The target was 50S ribosomal protein L30 from a Candidatus Woesearchaeota archaeon.

Target sequence: MALKDIRKAVDENNAIIGAERVVKSLKRGEVKEVYLASNCPAEIANEVKYLAKLSECKVSKLNKTNEELGMFCRKPFFIAVLGIKKEVKTKTKARRK

Starting minibinder sequence: SRDFVRAMFLLSRADALKGKDEEERERILNELVELFRRLGINEKKVPSFEERMVRYLIEELGFSEEEAREYVSGVEGVIKEVLEKMQ

Computed backbone of the complex, before any changes:
Amino acid sequence: MALKDIRKAVDENNAIIGAERVVKSLKRGEVKEVYLASNCPAEIANEVKYLAKLSECKVSKLNKTNEELGMFCRKPFFIAVLGIKKEVKTKTKARRK
Amino acid sequence: SRDFVRAMFLLSRADALKGKDEEERERILNELVELFRRLGINEKKVPSFEERMVRYLIEELGFSEEEAREYVSGVEGVIKEVLEKMQ
């Protein structure tokens, strides 16, 4: 169930909370899945869906409002968009030296 | 119900705004007064209202019993403020 997956991600510090942060992370290709509140504004939802399609990120719409997601994540503000990070791969840059 | 869920959310938001954005907090408290009236919440009903919140957090949002009671305990001060404002 989606809420269980979200709870696990929040507990493991793998959740990205909020539309601005999720959009930024989508542009970086760092998101494997996005959840939208049932009342997420269309403009935000459309931007997220577009970016997610480019990076093969799954997008799901919840039956919970932005108020319920806020409470679920223990935040005193609306959460319209929540992302789940991809597993971190170790990026090793060759150091010059 | 939407009124119930919105009341729960706004209680938490008003608590978080204490000592910060007092103008916005006052607007939220006024909305909570209207919500409490529509929900029929008065001093006598506080225990049942709090238990309803605990049950909602557990059943709909997957909180543990301890987490839900901690959450509700955290907004008891705001509940008292709203009731005081209703008089």

All structures and changes in binding described here were predicted by computation, and none was measured.

## Candidate 1: positions 56 and 61

The first candidate introduced Y56->I and L61->V into the binder's third helix, where Y56 hydrogen-bonded to target E68 and L61 lay against target M71 and F72. It ranked far worse than the starting design, which remained the parent sequence. No reliable binding pose emerged. Isoleucine cannot supply the tyrosine's hydrogen bond and valine has less reach than leucine, so either may have contributed.

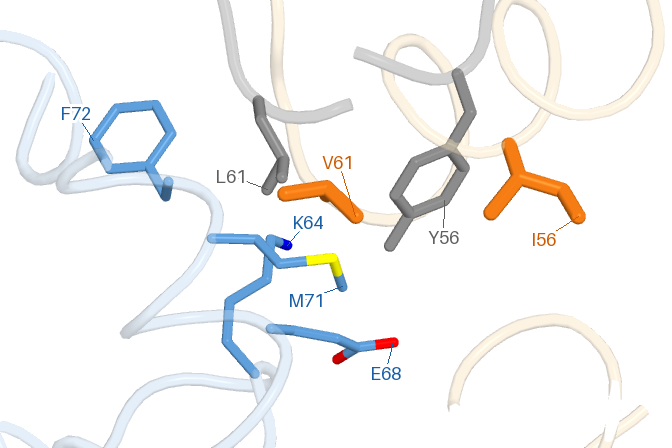
Y56->I and L61->V near target K64, E68, M71 and F72, with old side chains in gray, new ones in orange and target residues in blue. Here and below, any dashes link polar atoms that lie close in one sampled model; some don't hold up in repeat predictions, and the text doesn't count them.

## Candidate 2: positions 12 and 13

S12->M and R13->M altered the binder's first helix. S12 only grazed target P76, whereas R13 hydrogen-bonded to that proline's backbone. The pair was predicted to be neutral and was not retained. M12 packed against target M71, K75 and P76, while M13 made little contact, so added packing may have offset the lost hydrogen bond.

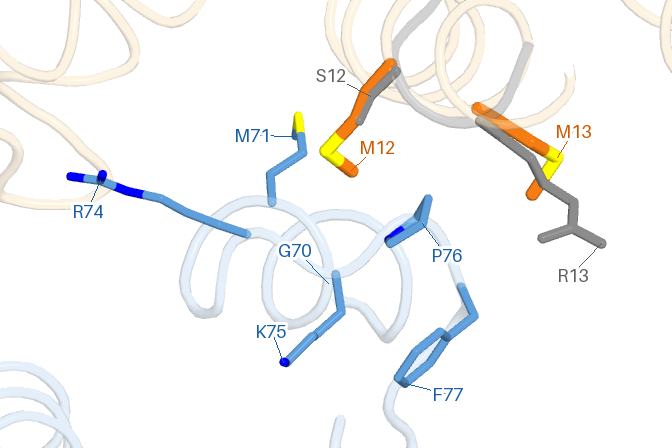
S12->M and R13->M beside target M71, K75 and P76.

## Candidate 3: positions 8 and 67

Binder M8 rested on target M71, and binder E67 formed a salt bridge with target R74. With M8->L and E67->W, the design underperformed badly in silico and could not be placed confidently on the target. Trading a complementary charge for a bulky ring was a plausible cause, although the leucine's effect was not separated.

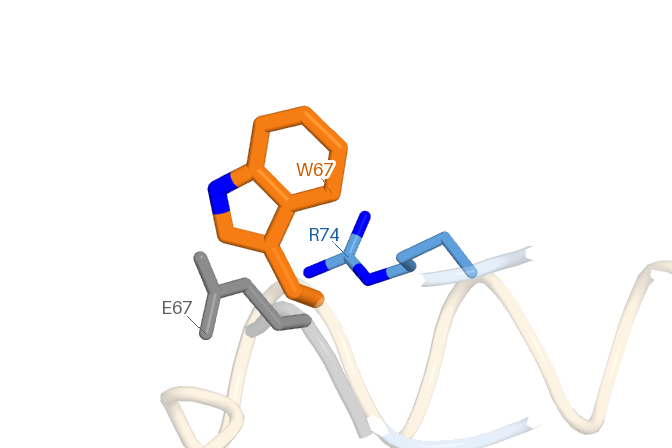
E67->W near target R74, overlaid on the parent's pose.

## Candidate 4: positions 12 and 56

Here S12->M, at the slight contact with target P76, was paired with Y56->M, at the hydrogen bond to target E68. The combination was predicted to be strongly deleterious, and its pose was uncertain. Because M12 had been tolerated in candidate 2, suspicion fell mainly on the loss of the tyrosine.

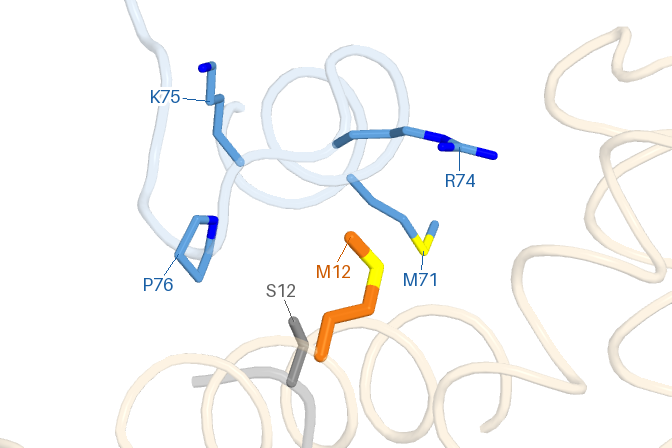
S12->M beside target M71, R74, K75 and P76.

## Candidate 5: positions 9 and 63

F9->K and F63->L replaced two binder aromatics. F9 was nestled among target E67, M71, P76, F77 and F78, and F63, in a loop, leaned on target R74. This candidate ranked far below the parent sequence and yielded no dependable pose. A charged lysine was probably ill suited to the largely nonpolar surroundings of F9, though L63 may also have cost packing.

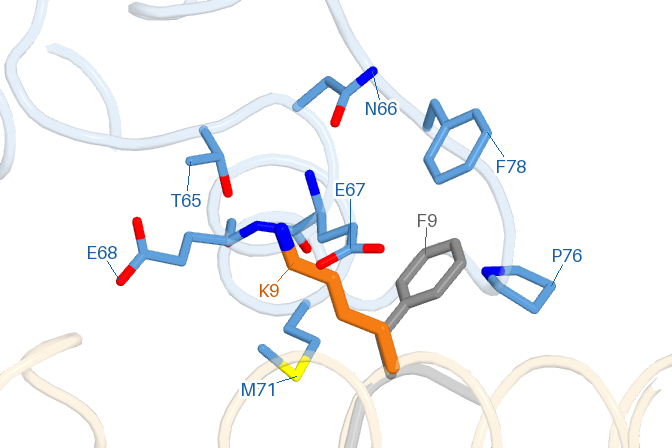
F9->K near target E67, M71, P76 and F78, overlaid on the parent's pose.

## Candidate 6: positions 60 and 61

The mutations E60->A and L61->Q affected the binder's salt bridge to target K64 and its packing on target M71 and F72. In silico, the result underperformed by a wide margin. A60 held target K64 only through a backbone hydrogen bond. Q61 hydrogen-bonded to target K64 and the E68 backbone and still touched F72, but no longer M71. Elsewhere, binder Y56 gained packing on target M71 and binder R6 lost packing on target E67. The new polar contacts apparently could not replace a charge pair and a hydrophobic side chain.

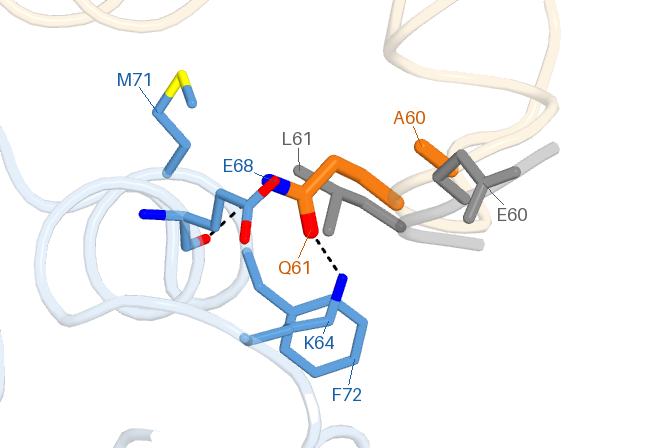
E60->A and L61->Q with target K64, E68, M71 and F72.

## Candidate 7: positions 6 and 8

In the first helix, R6->K changed a residue that packed and formed a salt bridge with target E67, and M8->P changed one touching target M71. The predicted effect was severely deleterious. Both the salt bridge and the M71 contact survived, while binder F63 gained target M71 and binder L61 lost target F72. Proline may have distorted the helix, and lysine lacked the arginine's packing.

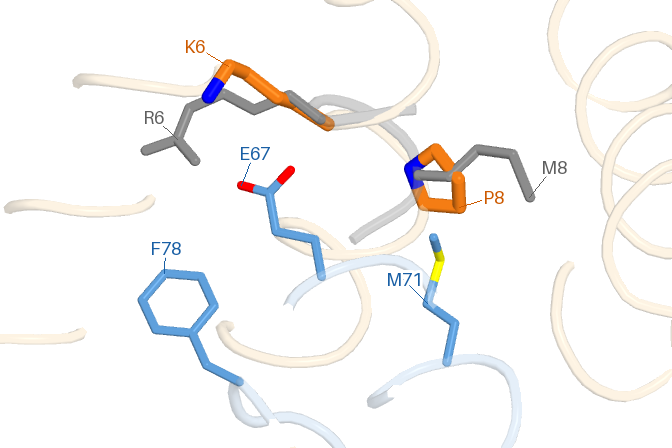
R6->K and M8->P near target E67, M71 and F78.

## Candidate 8: positions 60 and 61

E60->R and L61->R placed arginines at the binder's contacts with target K64 and with target M71 and F72, respectively. The candidate ranked much worse, with no trustworthy pose. R60 would be expected to repel the lysine, and R61 would bring charge onto a hydrophobic patch.

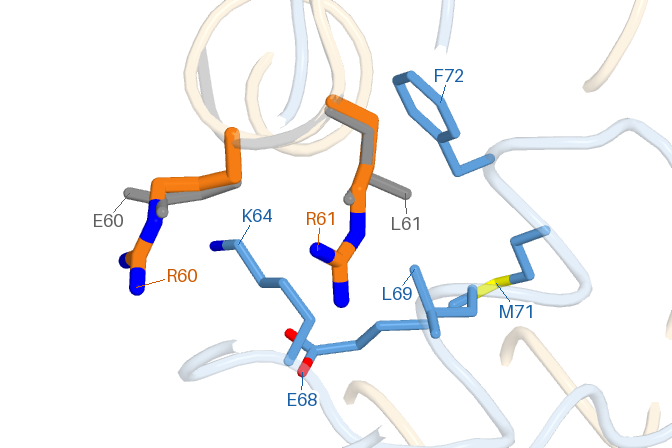
E60->R and L61->R near target K64, M71 and F72, overlaid on the parent's pose.

## Candidate 9: positions 6 and 60

Binder R6 and E60 formed salt bridges with target E67 and K64, respectively. Together, R6->K and E60->L greatly underperformed the parent sequence in silico. K6 now scarcely reached target E67, and L60 made only a backbone hydrogen bond to target K64. Binder L61 gained packing on that lysine, but this seemingly did not make up for losing both bridges.

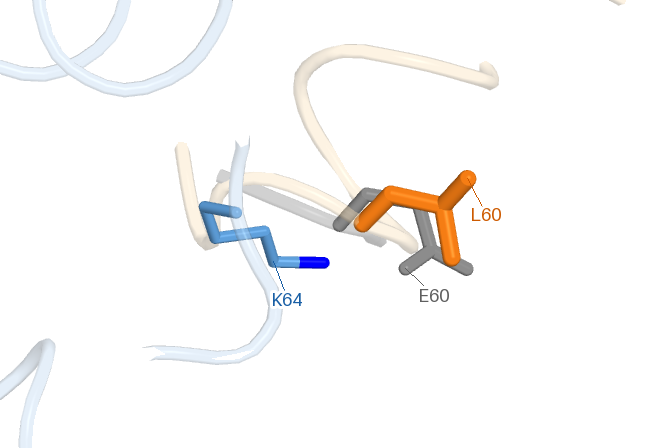
E60->L beside target K64.

## Candidate 10: positions 8 and 63

M8->V shortened a binder side chain lying on target M71, and F63->Y added a hydroxyl to the ring against target R74. The design ranked about level with the parent sequence and was not adopted. V8 kept its contact, and Y63 added a hydrogen bond to the target M71 backbone. The backbones of binder L61 and G62 also bonded to target R74, while binder R13 lost its bond to target P76. Gains and losses may have cancelled.

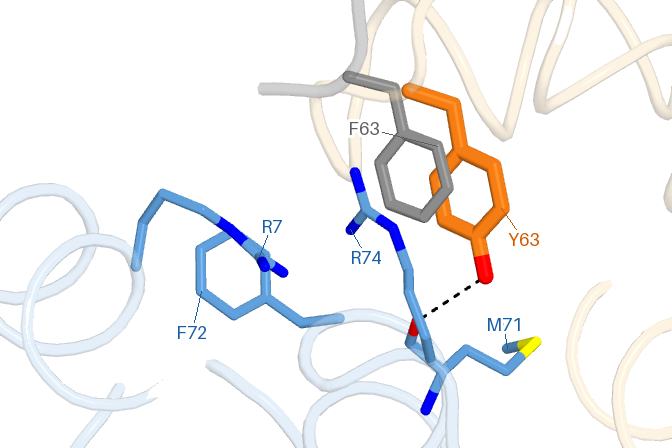
F63->Y among target R7, M71, F72 and R74.

## Candidate 11: positions 9 and 13

F9->H and R13->Q changed the binder ring set between target M71 and the P76–F78 loop, along with the hydrogen-bond donor to target P76. They were predicted to be highly deleterious, and no convincing pose was found. Since replacing R13 had been tolerated in candidate 2, the smaller, more polar ring at position 9 was the likelier cause.

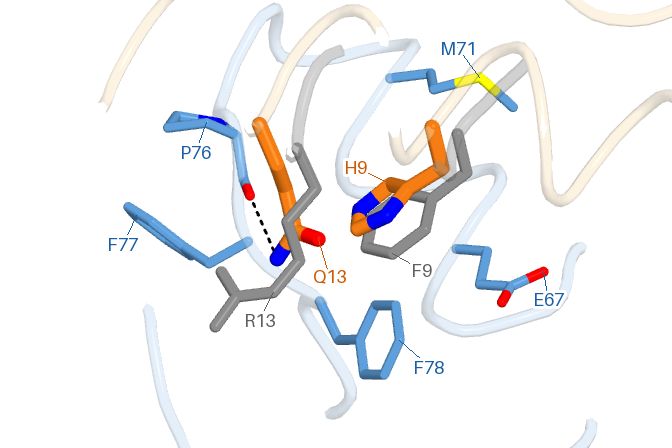
F9->H and R13->Q near target M71, P76, F77 and F78.

## Candidate 12: positions 61 and 63

L61->F and F63->L exchanged the binder leucine on target M71 and F72 with the phenylalanine on target R74. The swap ranked far worse and left the pose unresolved. Both positions stayed hydrophobic, which suggested that side-chain shape mattered at one or both.

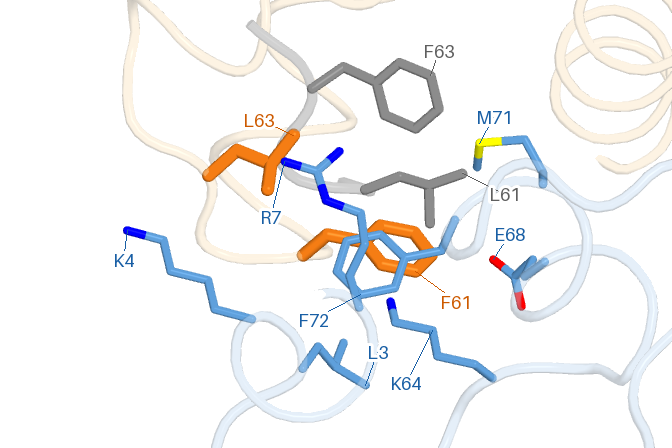
L61->F and F63->L near target E68, M71 and F72.

## Candidate 13: positions 6 and 13

Two binder arginines were replaced by R6->Y and R13->K, the first at the salt bridge to target E67 and the second at the hydrogen bond to target P76. Marked underperformance followed in silico. Each new residue only brushed its former partner. Given the tolerance seen at position 13, the loss of R6 probably mattered more.

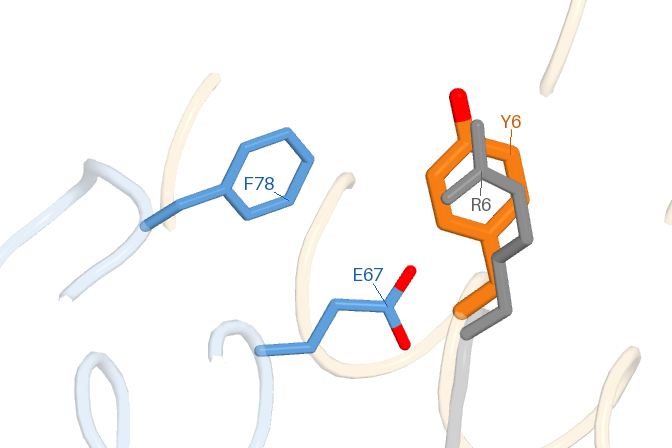
R6->Y near target E67 and F78.

## Candidate 14: positions 62 and 63

G62->L and F63->Y lay in the binder loop, where G62 had no persistent target contact and F63 rested on target R74. This pair was predicted to be beneficial and became the new parent sequence. L62 reached target L3, K4, R7 and F72. Y63 packed on target M71 and R74 and hydrogen-bonded to the M71 backbone, and binder L61 gained contact with target E68. As Y63 had brought no net gain alongside V8, the leucine's coverage of unused surface was an attractive explanation, but it was not tested alone.

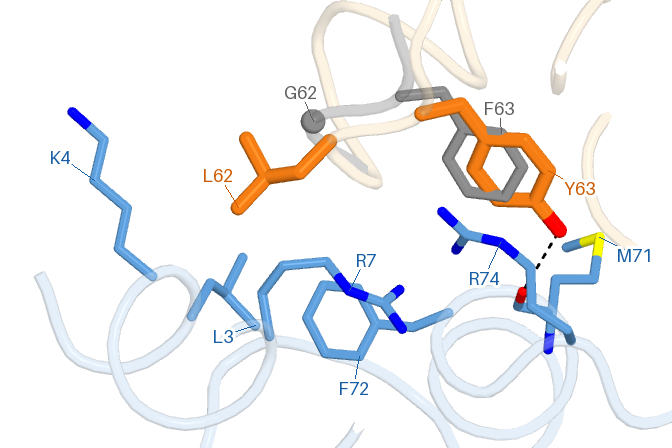
G62->L and F63->Y against target L3, K4, R7, M71, F72 and R74.

## Candidate 15: positions 12 and 13

S12->M and R13->E were made in the new parent sequence, whose serine skimmed target P76 and whose arginine bonded to its backbone. The ranking was essentially unchanged, and neither mutation was kept. M12 again packed on target M71, K75 and P76, but E13 hardly touched P76, and binder Y63 lost its packing on M71. As before, the changes may have balanced.

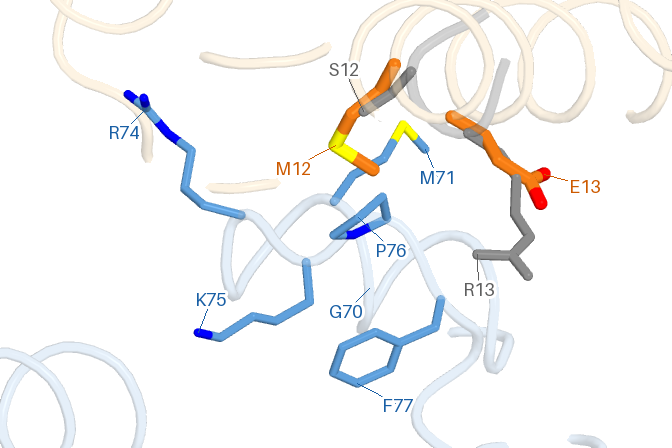
S12->M and R13->E beside target M71, K75 and P76.

## Candidate 16: positions 8 and 63

M8->Q made a binder contact with target M71 polar, and Y63->M removed the ring that engaged target M71 and R74. The candidate fell far behind the parent sequence in the ranking. Q8 still lay on M71, but M63 retained only marginal contact, and binder L61 and L62 lost target E68 and F72, respectively. The aromatic ring may have supported the whole loop, although a cost from Q8 could not be excluded.

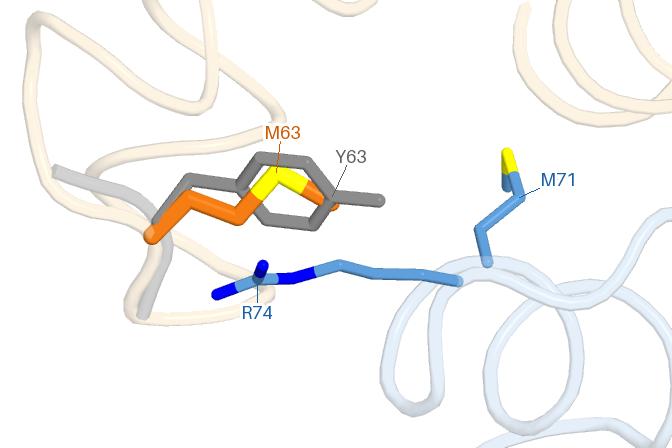
Y63->M near target M71 and R74.

## Candidate 17: positions 12 and 71

S12->Y and Y71->F replaced binder residues that only lightly touched target P76 and M71, respectively. The design outperformed the parent sequence in silico, and both mutations were kept. Y12 packed against target M71, R74, K75 and P76 and hydrogen-bonded to the R74 backbone, while binder F71 settled onto target M71. Fuller coverage around this methionine probably helped, though the two contributions were not separated.

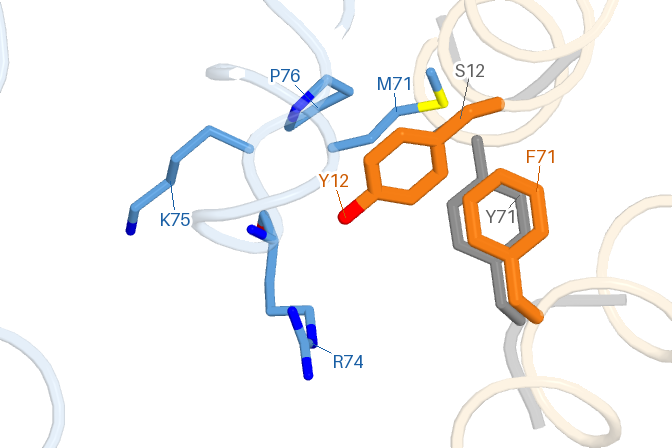
S12->Y and Y71->F with target M71, R74, K75 and P76.

## The resulting design

Candidate 17 was the best overall, carrying S12->Y, G62->L, F63->Y and Y71->F. It ranked far better than the starting design, and its interface was predicted with confidence.

Final sequence: SRDFVRAMFLLYRADALKGKDEEERERILNELVELFRRLGINEKKVPSFEERMVRYLIEELLYSEEEAREFVSGVEGVIKEVLEKMQ

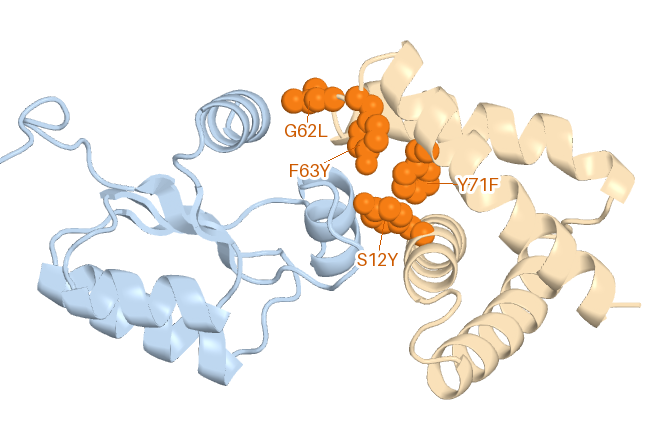
The final complex, with the target in pale blue, the binder in pale orange and side chains that differ from the start as orange spheres.

## What the target favored

The predictions favored a hydrophobic center built around target M71, F72 and the R74–F78 loop. On the binder, this meant phenylalanine at 9, leucine at 61 and an aromatic ring at 63, with a nonpolar residue at 8. The best design extended this center with leucine at 62 toward target L3 and K4, phenylalanine at 71, and tyrosines at 12 and 63 that combined packing with hydrogen bonds to the target backbone.

Around it, the predictions favored retaining complementary polar pairs: binder R6 with target E67, binder Y56 with target E68, binder E60 with target K64, and binder E67 with target R74. Binder position 13 appeared more forgiving, at least alongside M12.

Disfavored designs broke those pairs, put polar or charged residues at binder positions 9 or 61, removed the ring at 63, or placed proline in the first helix. Because mutations were always made two at a time, each of these preferences remained an inference.